Designing an antibody Fv against a bacterial Knr4/Smi1-like domain-containing protein

The binder covers a largely helical surface of a bacterial Knr4/Smi1-like domain-containing protein, where charged and hydrophobic side chains lie beside a short loop. All structures and binding changes here are computed by a model that scores predicted interfaces, and none is measured.

Target sequence: MKLILEESEQKLTIKEIIEFEKLFNCLLPDSFKDFYLLNNGGFLPEENYNRFILGGFNSIKYGKLPIERIYKDLIEDFNNLNQMIPFAYDYGGNCFLLSLKKENSNSIFLWLIDEKELVFVCQSFDLFISYLEDDIK

Starting design: VH: EVQLVQSGAEVKKPGASVKVSCKASGYTSTNYFIHWVRQAPGQGLEWIGYIYPRYGETTYARKFQGRVTMTADTSTSTVYMELSSLRSEDTAVYYCARPEKDTSDGFAYWGQGTLVTVSS VL: DVQVTQSPSSLSASVGDRVTITCRSSQSLVNLAGQNDLSWYLHKPGKAPQLLIYEASNRASGVPDRFSGSGSGTDFTLTISSLQPEDFATYYCQQSYGEEETFGQGTKVEIK

The two are predicted to dock like this:
Amino acid sequence: MKLILEESEQKLTIKEIIEFEKLFNCLLPDSFKDFYLLNNGGFLPEENYNRFILGGFNSIKYGKLPIERIYKDLIEDFNNLNQMIPFAYDYGGNCFLLSLKKENSNSIFLWLIDEKELVFVCQSFDLFISYLEDDIK
Amino acid sequence: EVQLVQSGAEVKKPGASVKVSCKASGYTSTNYFIHWVRQAPGQGLEWIGYIYPRYGETTYARKFQGRVTMTADTSTSTVYMELSSLRSEDTAVYYCARPEKDTSDGFAYWGQGTLVTVSS
Amino acid sequence: DVQVTQSPSSLSASVGDRVTITCRSSQSLVNLAGQNDLSWYLHKPGKAPQLLIYEASNRASGVPDRFSGSGSGTDFTLTISSLQPEDFATYYCQQSYGEEETFGQGTKVEIK
């Protein structure tokens, strides 16, 4: 991966990734697991332009506001976000979601927090990362 | 389609080791968990542990910790379960099993089973 | 550690009967997504086990609709609405919530 993230949380073990996966009773894409094994969250420096206006990636397990906490908070308010993993955010505070739903499994969405609208972004996490890497370079 | 094919039956003496293989076919894009389950005569199903071949990560039931080793050869799509210090109560049919592709639980695919007999 | 206990250990029934089997967990099996990490299997002598139900209530592919699962948290039920001759088997529940995944002791269903 060519992405350089700042202030990543404690590095995950494979067992910790598997524990996270079991919380959703679903196999996560290999590209997602591989990414988080290298980078447990973190932010992009402001000078790194990208098409998603991505601010950073949410951590798993460690840190003040890991994915597990963000997910619980989101589904308390928005039941339509069930089975969607909030792995990243943009500078507007909107959430990038990995869908675990059968009808659109592995697709990436953006939850527009003010509009309360779910917008399709791309077909896979791997593609999402490739778009970011293309823009940074 | 997804198939799990196990090695043939084994007869062992107490104190020996046995290594059972499970060869996977019919899926290509991602390795999945391979679980091992056994059934001794007159007994129920007993979970032994799993291996995740992509990362070589294993988890074993506490009862088997220290006696079981699971390994994978990704070049041949084969996983192995080795059980050491065999006793007569280890006589059982040993199964490998795999979850459905869109869920991490529920073993949708099973090997045919391998009878391991431990007798003096 | 998470344990599951089945009831009854065995039963006898006739073709056409409604059969229920229960599975009780030592702790809640509800995951973060609100799903129950419990599966049901059918096992016949000389054959590999067959998955019937996953996530407590979802039928596996190819499983007849006479099989249904219900329950949540700690108490779960497998129901066979109209028992058929091929349903003579031993049934197991399995939890996959804990680090160690465990099976119930099994319920043998014998056809009269």
């Amino acid at each position: 991966m060519k992405l350089i993230l700042e202030e990543s949380e404690q590095k995950l073990t494979i067992k910790e990734i598997i524990e996270f996966e079991k919380l959703f009773n679903c196999l996560l894409p290999d590209s997602f697991k591989d990414f988080y094994l290298l980078n447990n969250g973190g932010f992009l420096p402001e000078e790194n332009y990208n098409r998603f206006i991505l601010g950073g990636f949410n951590s798993i397990k460690y840190g003040k506001l890991p994915i597990e906490r963000i997910y619980k908070d989101l589904i308390e308010d928005f039941n339509n976000l069930n089975q969607m993993i909030p792995f990243a955010y943009d500078y507007g505070g909107n959430c990038f979601l990995l869908s675990l739903k059968k009808e659109n499994s592995n697709s990436i969405f953006l939850w527009l927090i003010d509009e309360k609208e779910l917008v399709f972004v791309c077909q896979s996490f791997d593609l999402f990362i490739s778009y970011l890497e293309d823009d940074i370079k | 389609e997804v198939q799990l094919v196990q090695s043939g039956a084994e007869v062992k003496k107490p104190g020996a080791s046995v290594k059972v293989s499970c060869k996977a076919s019919g899926y290509t894009s991602t390795n999945y968990f391979i679980h091992w389950v056994r059934q001794a005569p007159g007994q129920g199903l007993e979970w032994i542990g799993y291996i995740y071949p992509r990362y070589g990560e294993t988890t074993y039931a506490r009862k088997f910790q220290g006696r079981v080793t699971m390994t994978a050869d990704t070049s041949t799509s084969t996983v192995y379960m080795e059980l050491s210090s065999l006793r007569s109560e280890d006589t059982a049919v040993y199964y490998c099993a795999r979850p459905e592709k869109d869920t991490s639980d529920g073993f949708a695919y099973w090997g045919q089973g391998t009878l391991v007999t431990v007798s003096s | 550690d998470v344990q599951v206990t089945q009831s009854p250990s065995s039963l006898s029934a006739s073709v056409g009967d409604r059969v229920t089997i229960t599975c009780r967990s030592s702790q809640s099996l509800v995951n973060l997504a609100g799903q129950n990490d419990l599966s049901w299997y059918l096992h016949k002598p000389g054959k590999a086990p067959q998955l019937l139900i996953y996530e407590a209530s979802n039928r596996a592919s190819g499983v007849p609709d006479r099989f249904s699962g219900s329950g949540s948290g700690t108490d779960f039920t497998l129901t066979i609405s109209s028992l058929q001759p091929e349903d003579f088997a031993t049934y197991y529940c399995q939890q996959s919530y804990g680090e160690e995944e465990t099976f119930g002791q099994g319920t043998k269903v014998e056809i009269k």

Numbering is sequential along each chain. At the start, heavy CDR-H2 lies against target I14, K15, I18, D30, K33, D34 and L37. CDR-H3 meets the loop at target N25, while the light chain reaches target K22, L23, F24 and the helix around Y71. Each round makes one mutation in the working design, the best design so far.

Problem 1. How does heavy Y52R, in CDR-H2, affect predicted binding?

Solution. Predicted binding is far weaker, and the mutation is dropped. The tyrosine rests against target I18 and hydrogen bonds to K33, whereas the arginine variant cannot be placed reliably. Losing the ring and bringing a positive charge near a lysine are plausible causes, but there are no dependable new contacts to check.

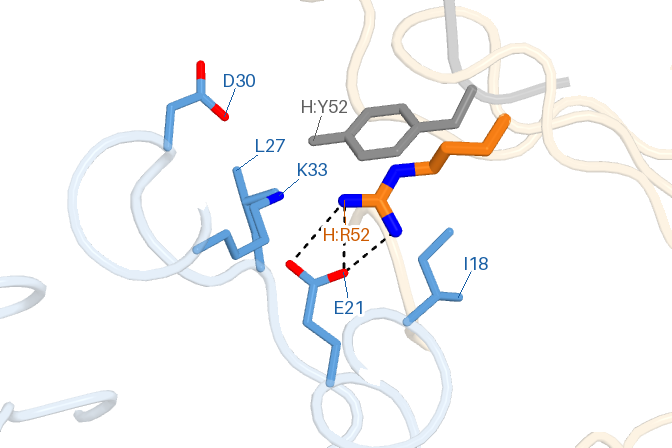
Heavy Y52R, with the old side chain gray, the new one orange, and target I18, E21, L27, D30 and K33 blue. Here and below, any dashes link polar atoms that lie close in one sampled model; the text follows the consensus of the predictions, so the two can differ.

Problem 2. Light S96Q lengthens a polar side chain in CDR-L3. What follows?

Solution. Predicted affinity is about the same, so serine stays. Serine only grazes target K22, while glutamine hydrogen bonds to it through its backbone, which needs no longer side chain. Gains and losses elsewhere, including a lost salt bridge from light E99 to target K15, may cancel.

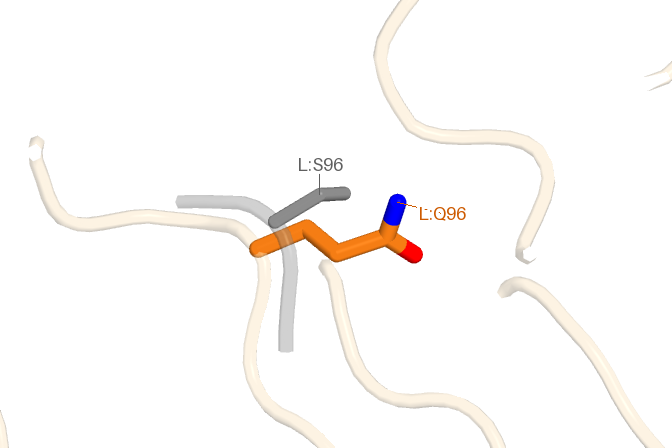
Close-up of light S96Q.

Problem 3. What does heavy S104L, in CDR-H3, do?

Solution. Predicted affinity rises sharply, and the mutation enters the working design. Serine offered a hydrogen bond to target N25. Leucine bonds to N25 through its backbone and also nestles against target E21, K22, N25, C26 and L27. Light A33 gains a backbone hydrogen bond with target L23. The larger, nonpolar side chain probably buries surface that serine left uncovered.

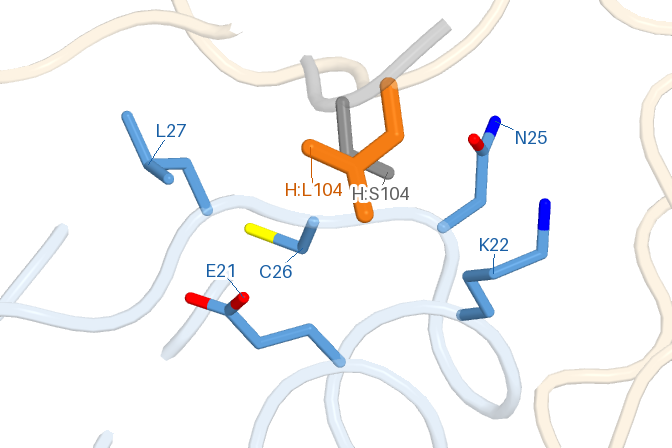
Heavy S104L with target E21, K22, N25, C26 and L27.

Problem 4. Light Y97A removes a ring from CDR-L3. How does the design fare?

Solution. The score hardly moves, and tyrosine is retained. It only brushes target K22, and alanine makes no lasting contact, so the ring seems to add little. Light S96 loses its backbone hydrogen bond to K22 without evident cost.

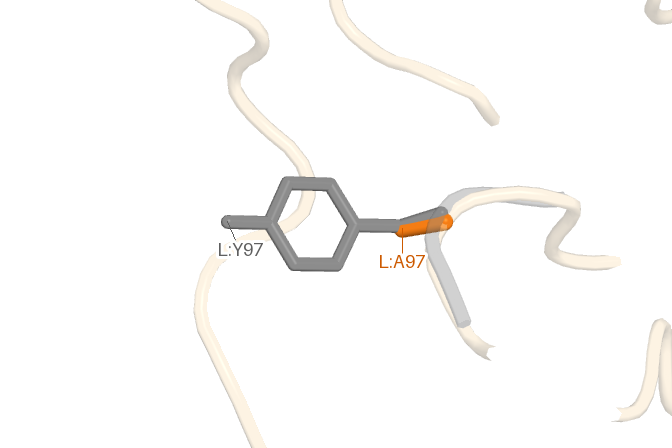
Close-up of light Y97A.

Problem 5. What happens with heavy Y52H, a smaller ring in CDR-H2?

Solution. The variant is inferior by the score and is set aside. Histidine still touches target I18 but lacks tyrosine's contact with L27 and hydrogen bond to K33. Heavy N31 picks up K33, while hydrogen bonds to target K15 and L23 disappear. Together with Y52R, this suggests that the site suits a large aromatic ring with a polar tip.

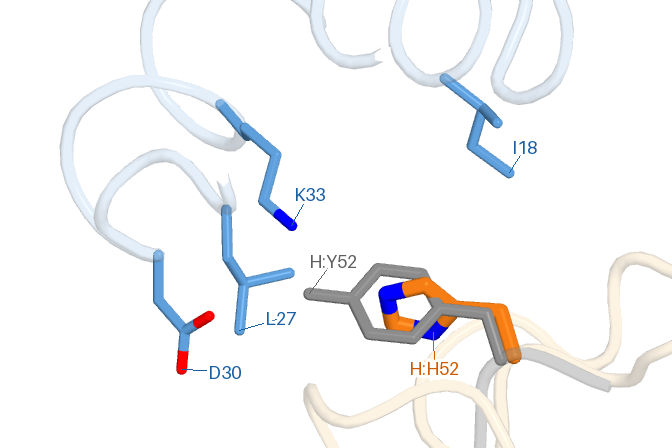
Heavy Y52H with target I18, L27, D30 and K33.

Problem 6. Heavy G106Y adds a bulky side chain to CDR-H3. What is the result?

Solution. Predicted binding is stronger, and the mutation is carried forward. Glycine had no persistent contact, whereas tyrosine lies against target N25 and hydrogen bonds to it. Heavy D102 gains a backbone hydrogen bond with target L27, and heavy D105 trades a hydrogen bond to N25 for a salt bridge with target K22. These gains apparently outweigh heavy Y32 and Y52 losing touch with L27.

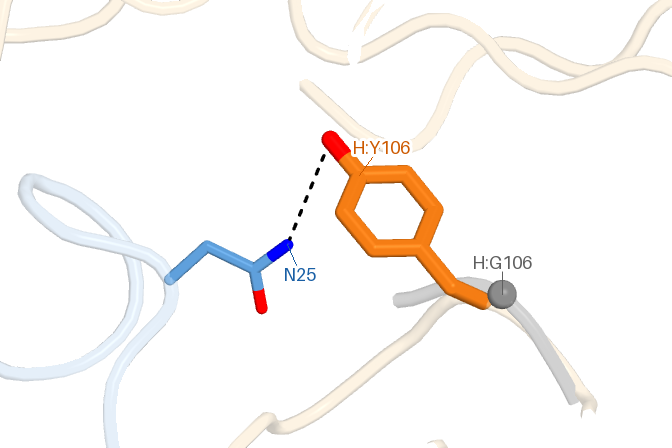
Heavy G106Y with target N25.

Problem 7. How does heavy R54Y, exchanging a charge for a ring in CDR-H2, compare?

Solution. It scores about level with the working design, which keeps arginine. Arginine forms salt bridges with target D30 and D34. Tyrosine leans on both and hydrogen bonds to D34, while neighbouring contacts rearrange. This acidic patch therefore seems not to require a positive partner.

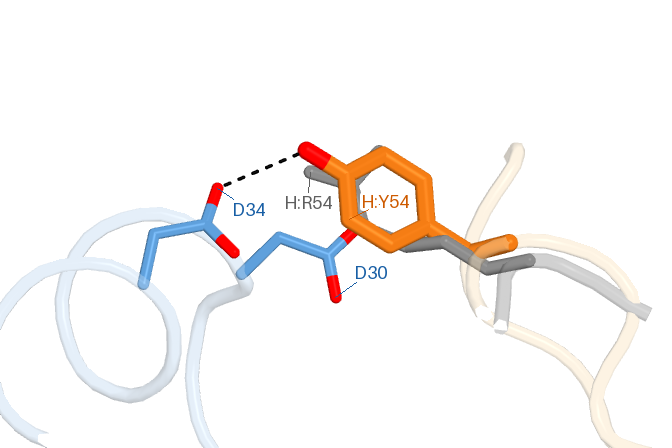
Heavy R54Y with target D30 and D34.

Problem 8. What comes of heavy E100S, which removes a charge from CDR-H3?

Solution. Predicted affinity is essentially unchanged, and the mutation is not kept. Neither residue engages the target consistently, which probably explains the indifference.

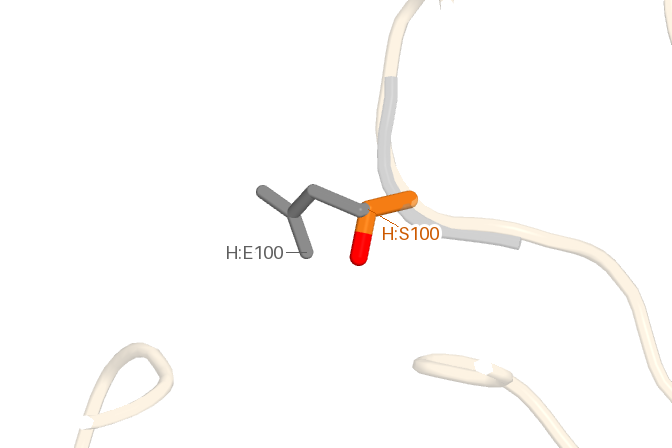
Close-up of heavy E100S.

Problem 9. Heavy Y55L puts an aliphatic side chain in CDR-H2. How does predicted affinity respond?

Solution. Predicted affinity falls steeply, so tyrosine remains. It sits against target I14 and hydrogen bonds to D34, while leucine only skims I14, D34 and L37. The binder shifts, gaining contacts around target I14 and K15, but heavy Y52 loses its hold on target I18 and K33. The reach and hydroxyl of heavy Y55 may help anchor the whole loop.

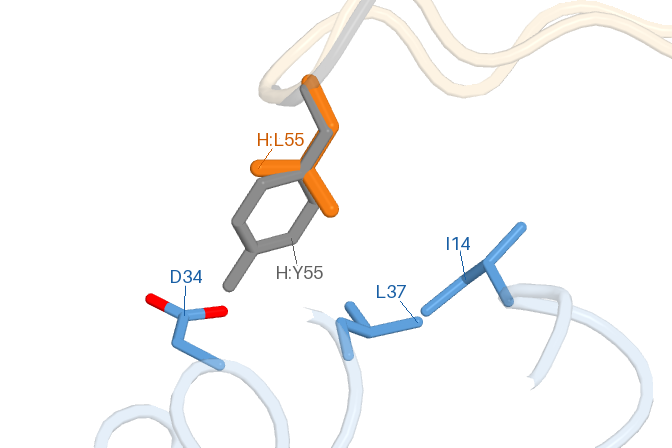
Heavy Y55L with target I14, D34 and L37, the old binder overlaid on the new pose.

Problem 10. What is the effect of light D37L, in CDR-L1?

Solution. This variant is superior by the score and becomes the working design. Aspartate scarcely reached target K22 and N25, whereas leucine settles against N25. Light N31 gains hydrogen bonds to the backbone of target K22 and L23, and light A33 to that of L23. In exchange, heavy L104 and D105 lose contacts with K22, and L104 its bond to N25. A nonpolar residue may be easier to bury here than a carboxylate, letting CDR-L1 sit closer.

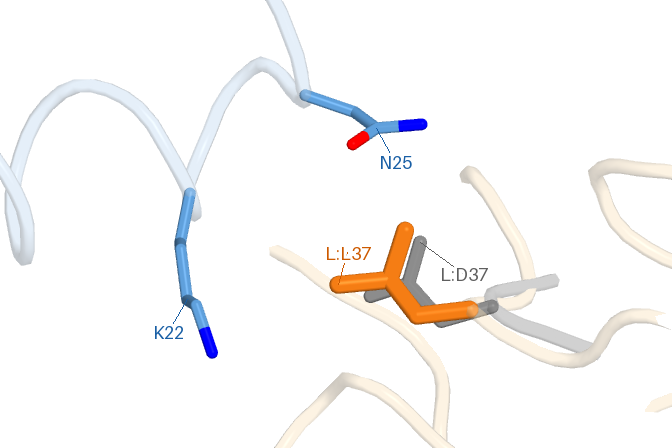
Light D37L with target K22 and N25.

Problem 11. Light G98D adds an acid to CDR-L3. What happens?

Solution. Predicted binding holds roughly steady, and glycine stays. Either residue hydrogen bonds to target K22 through its backbone, so the side chain appears to add little. Heavy D105 regains its salt bridge with K22, while heavy E57 loses contact with target I18.

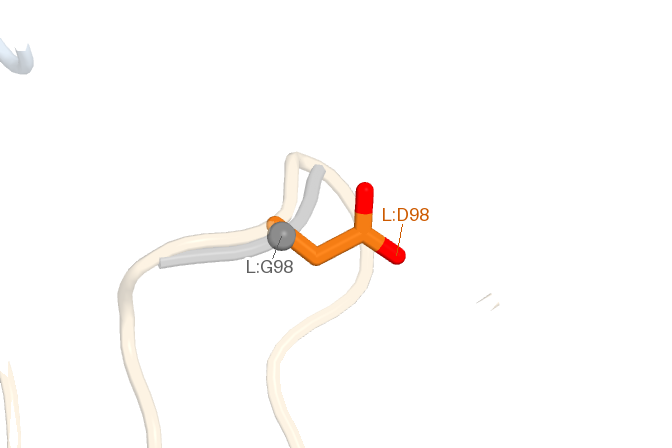
Close-up of light G98D.

Problem 12. How does light L32V, a shorter hydrophobic residue in CDR-L1, perform?

Solution. Predicted binding is weaker, so leucine is kept. Both residues make a backbone hydrogen bond with target L23 and touch L23 and Y71, but valine contacts F24 in place of E68. Its shorter reach may be the cause. Heavy E57 also loses target I18, and light Q35 its hydrogen bond to the backbone of target N25.

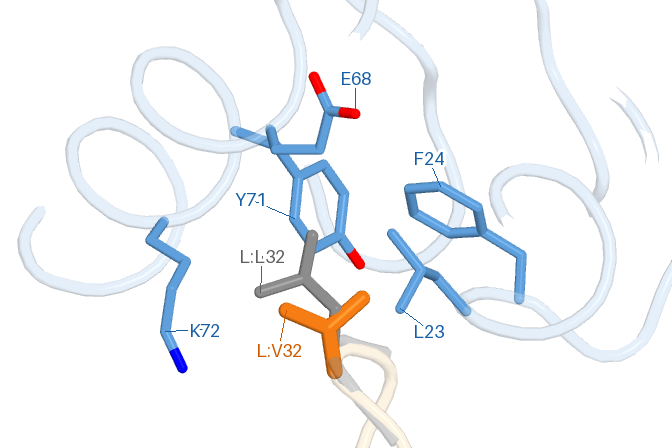
Light L32V with target L23, F24, E68, Y71 and K72.

Problem 13. Heavy D102N turns an acid into an amide in CDR-H3. What follows?

Solution. The score shows no real difference, leaving the working design as it is. Both residues pair backbone to backbone with target L27, a bond that needs no side-chain charge. Heavy E57 again loses target I18, apparently harmlessly.

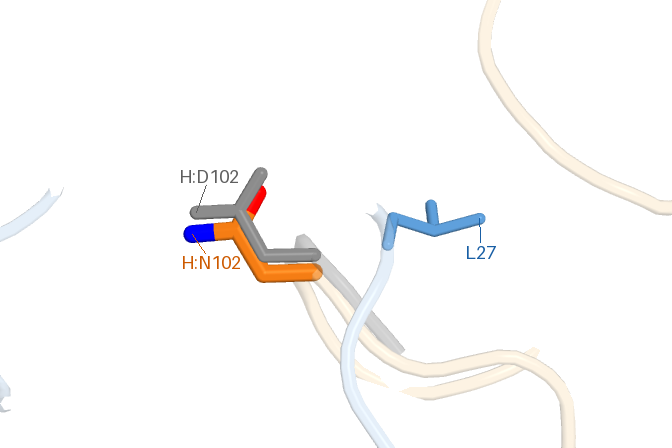
Heavy D102N with target L27.

Problem 14. What does heavy E57Y, in CDR-H2, do to predicted affinity?

Solution. Predicted affinity stays about where it was, and glutamate is retained. Both side chains lie across target I14, K15 and I18, suggesting that coverage matters more here than charge. Light Q35 loses its bond to target N25 with no clear penalty.

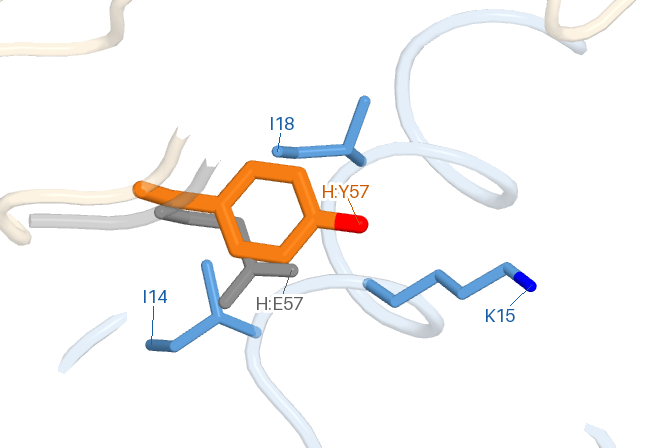
Heavy E57Y with target I14, K15 and I18.

The best design carries heavy S104L/G106Y and light D37L. Its interface is confidently modelled, and its predicted binding is far stronger than that of the starting design.

Final design: VH: EVQLVQSGAEVKKPGASVKVSCKASGYTSTNYFIHWVRQAPGQGLEWIGYIYPRYGETTYARKFQGRVTMTADTSTSTVYMELSSLRSEDTAVYYCARPEKDTLDYFAYWGQGTLVTVSS VL: DVQVTQSPSSLSASVGDRVTITCRSSQSLVNLAGQNLLSWYLHKPGKAPQLLIYEASNRASGVPDRFSGSGSGTDFTLTISSLQPEDFATYYCQQSYGEEETFGQGTKVEIK

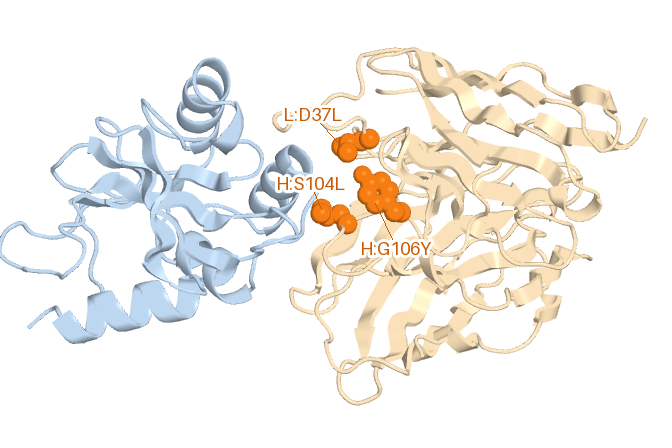
The whole final complex, with the target pale blue, the binder pale orange and the mutated side chains as orange spheres.

On this target, the predictions favor large, uncharged side chains around the N25 loop: leucine at heavy 104 and light 37, and tyrosine at heavy 106. That tyrosine shows no direct contact in the final model, so its lasting role is uncertain. They also favor tyrosines at heavy 52 and 55, which combine hydrophobic contact at target I18 and I14 with hydrogen bonds to K33 and D34, and leucine at light 32, spanning target L23, E68 and Y71. Backbone hydrogen bonds along target K22 to L27, and salt bridges to target K15, K22, D30 and D34, complete the modelled interface.

Heavy 54 and 57 tolerate tyrosine, and the mutations tried at heavy 100 and 102 and light 96 to 98 make little difference. The predictions argue against arginine or histidine at heavy 52, leucine at heavy 55 and valine at light 32.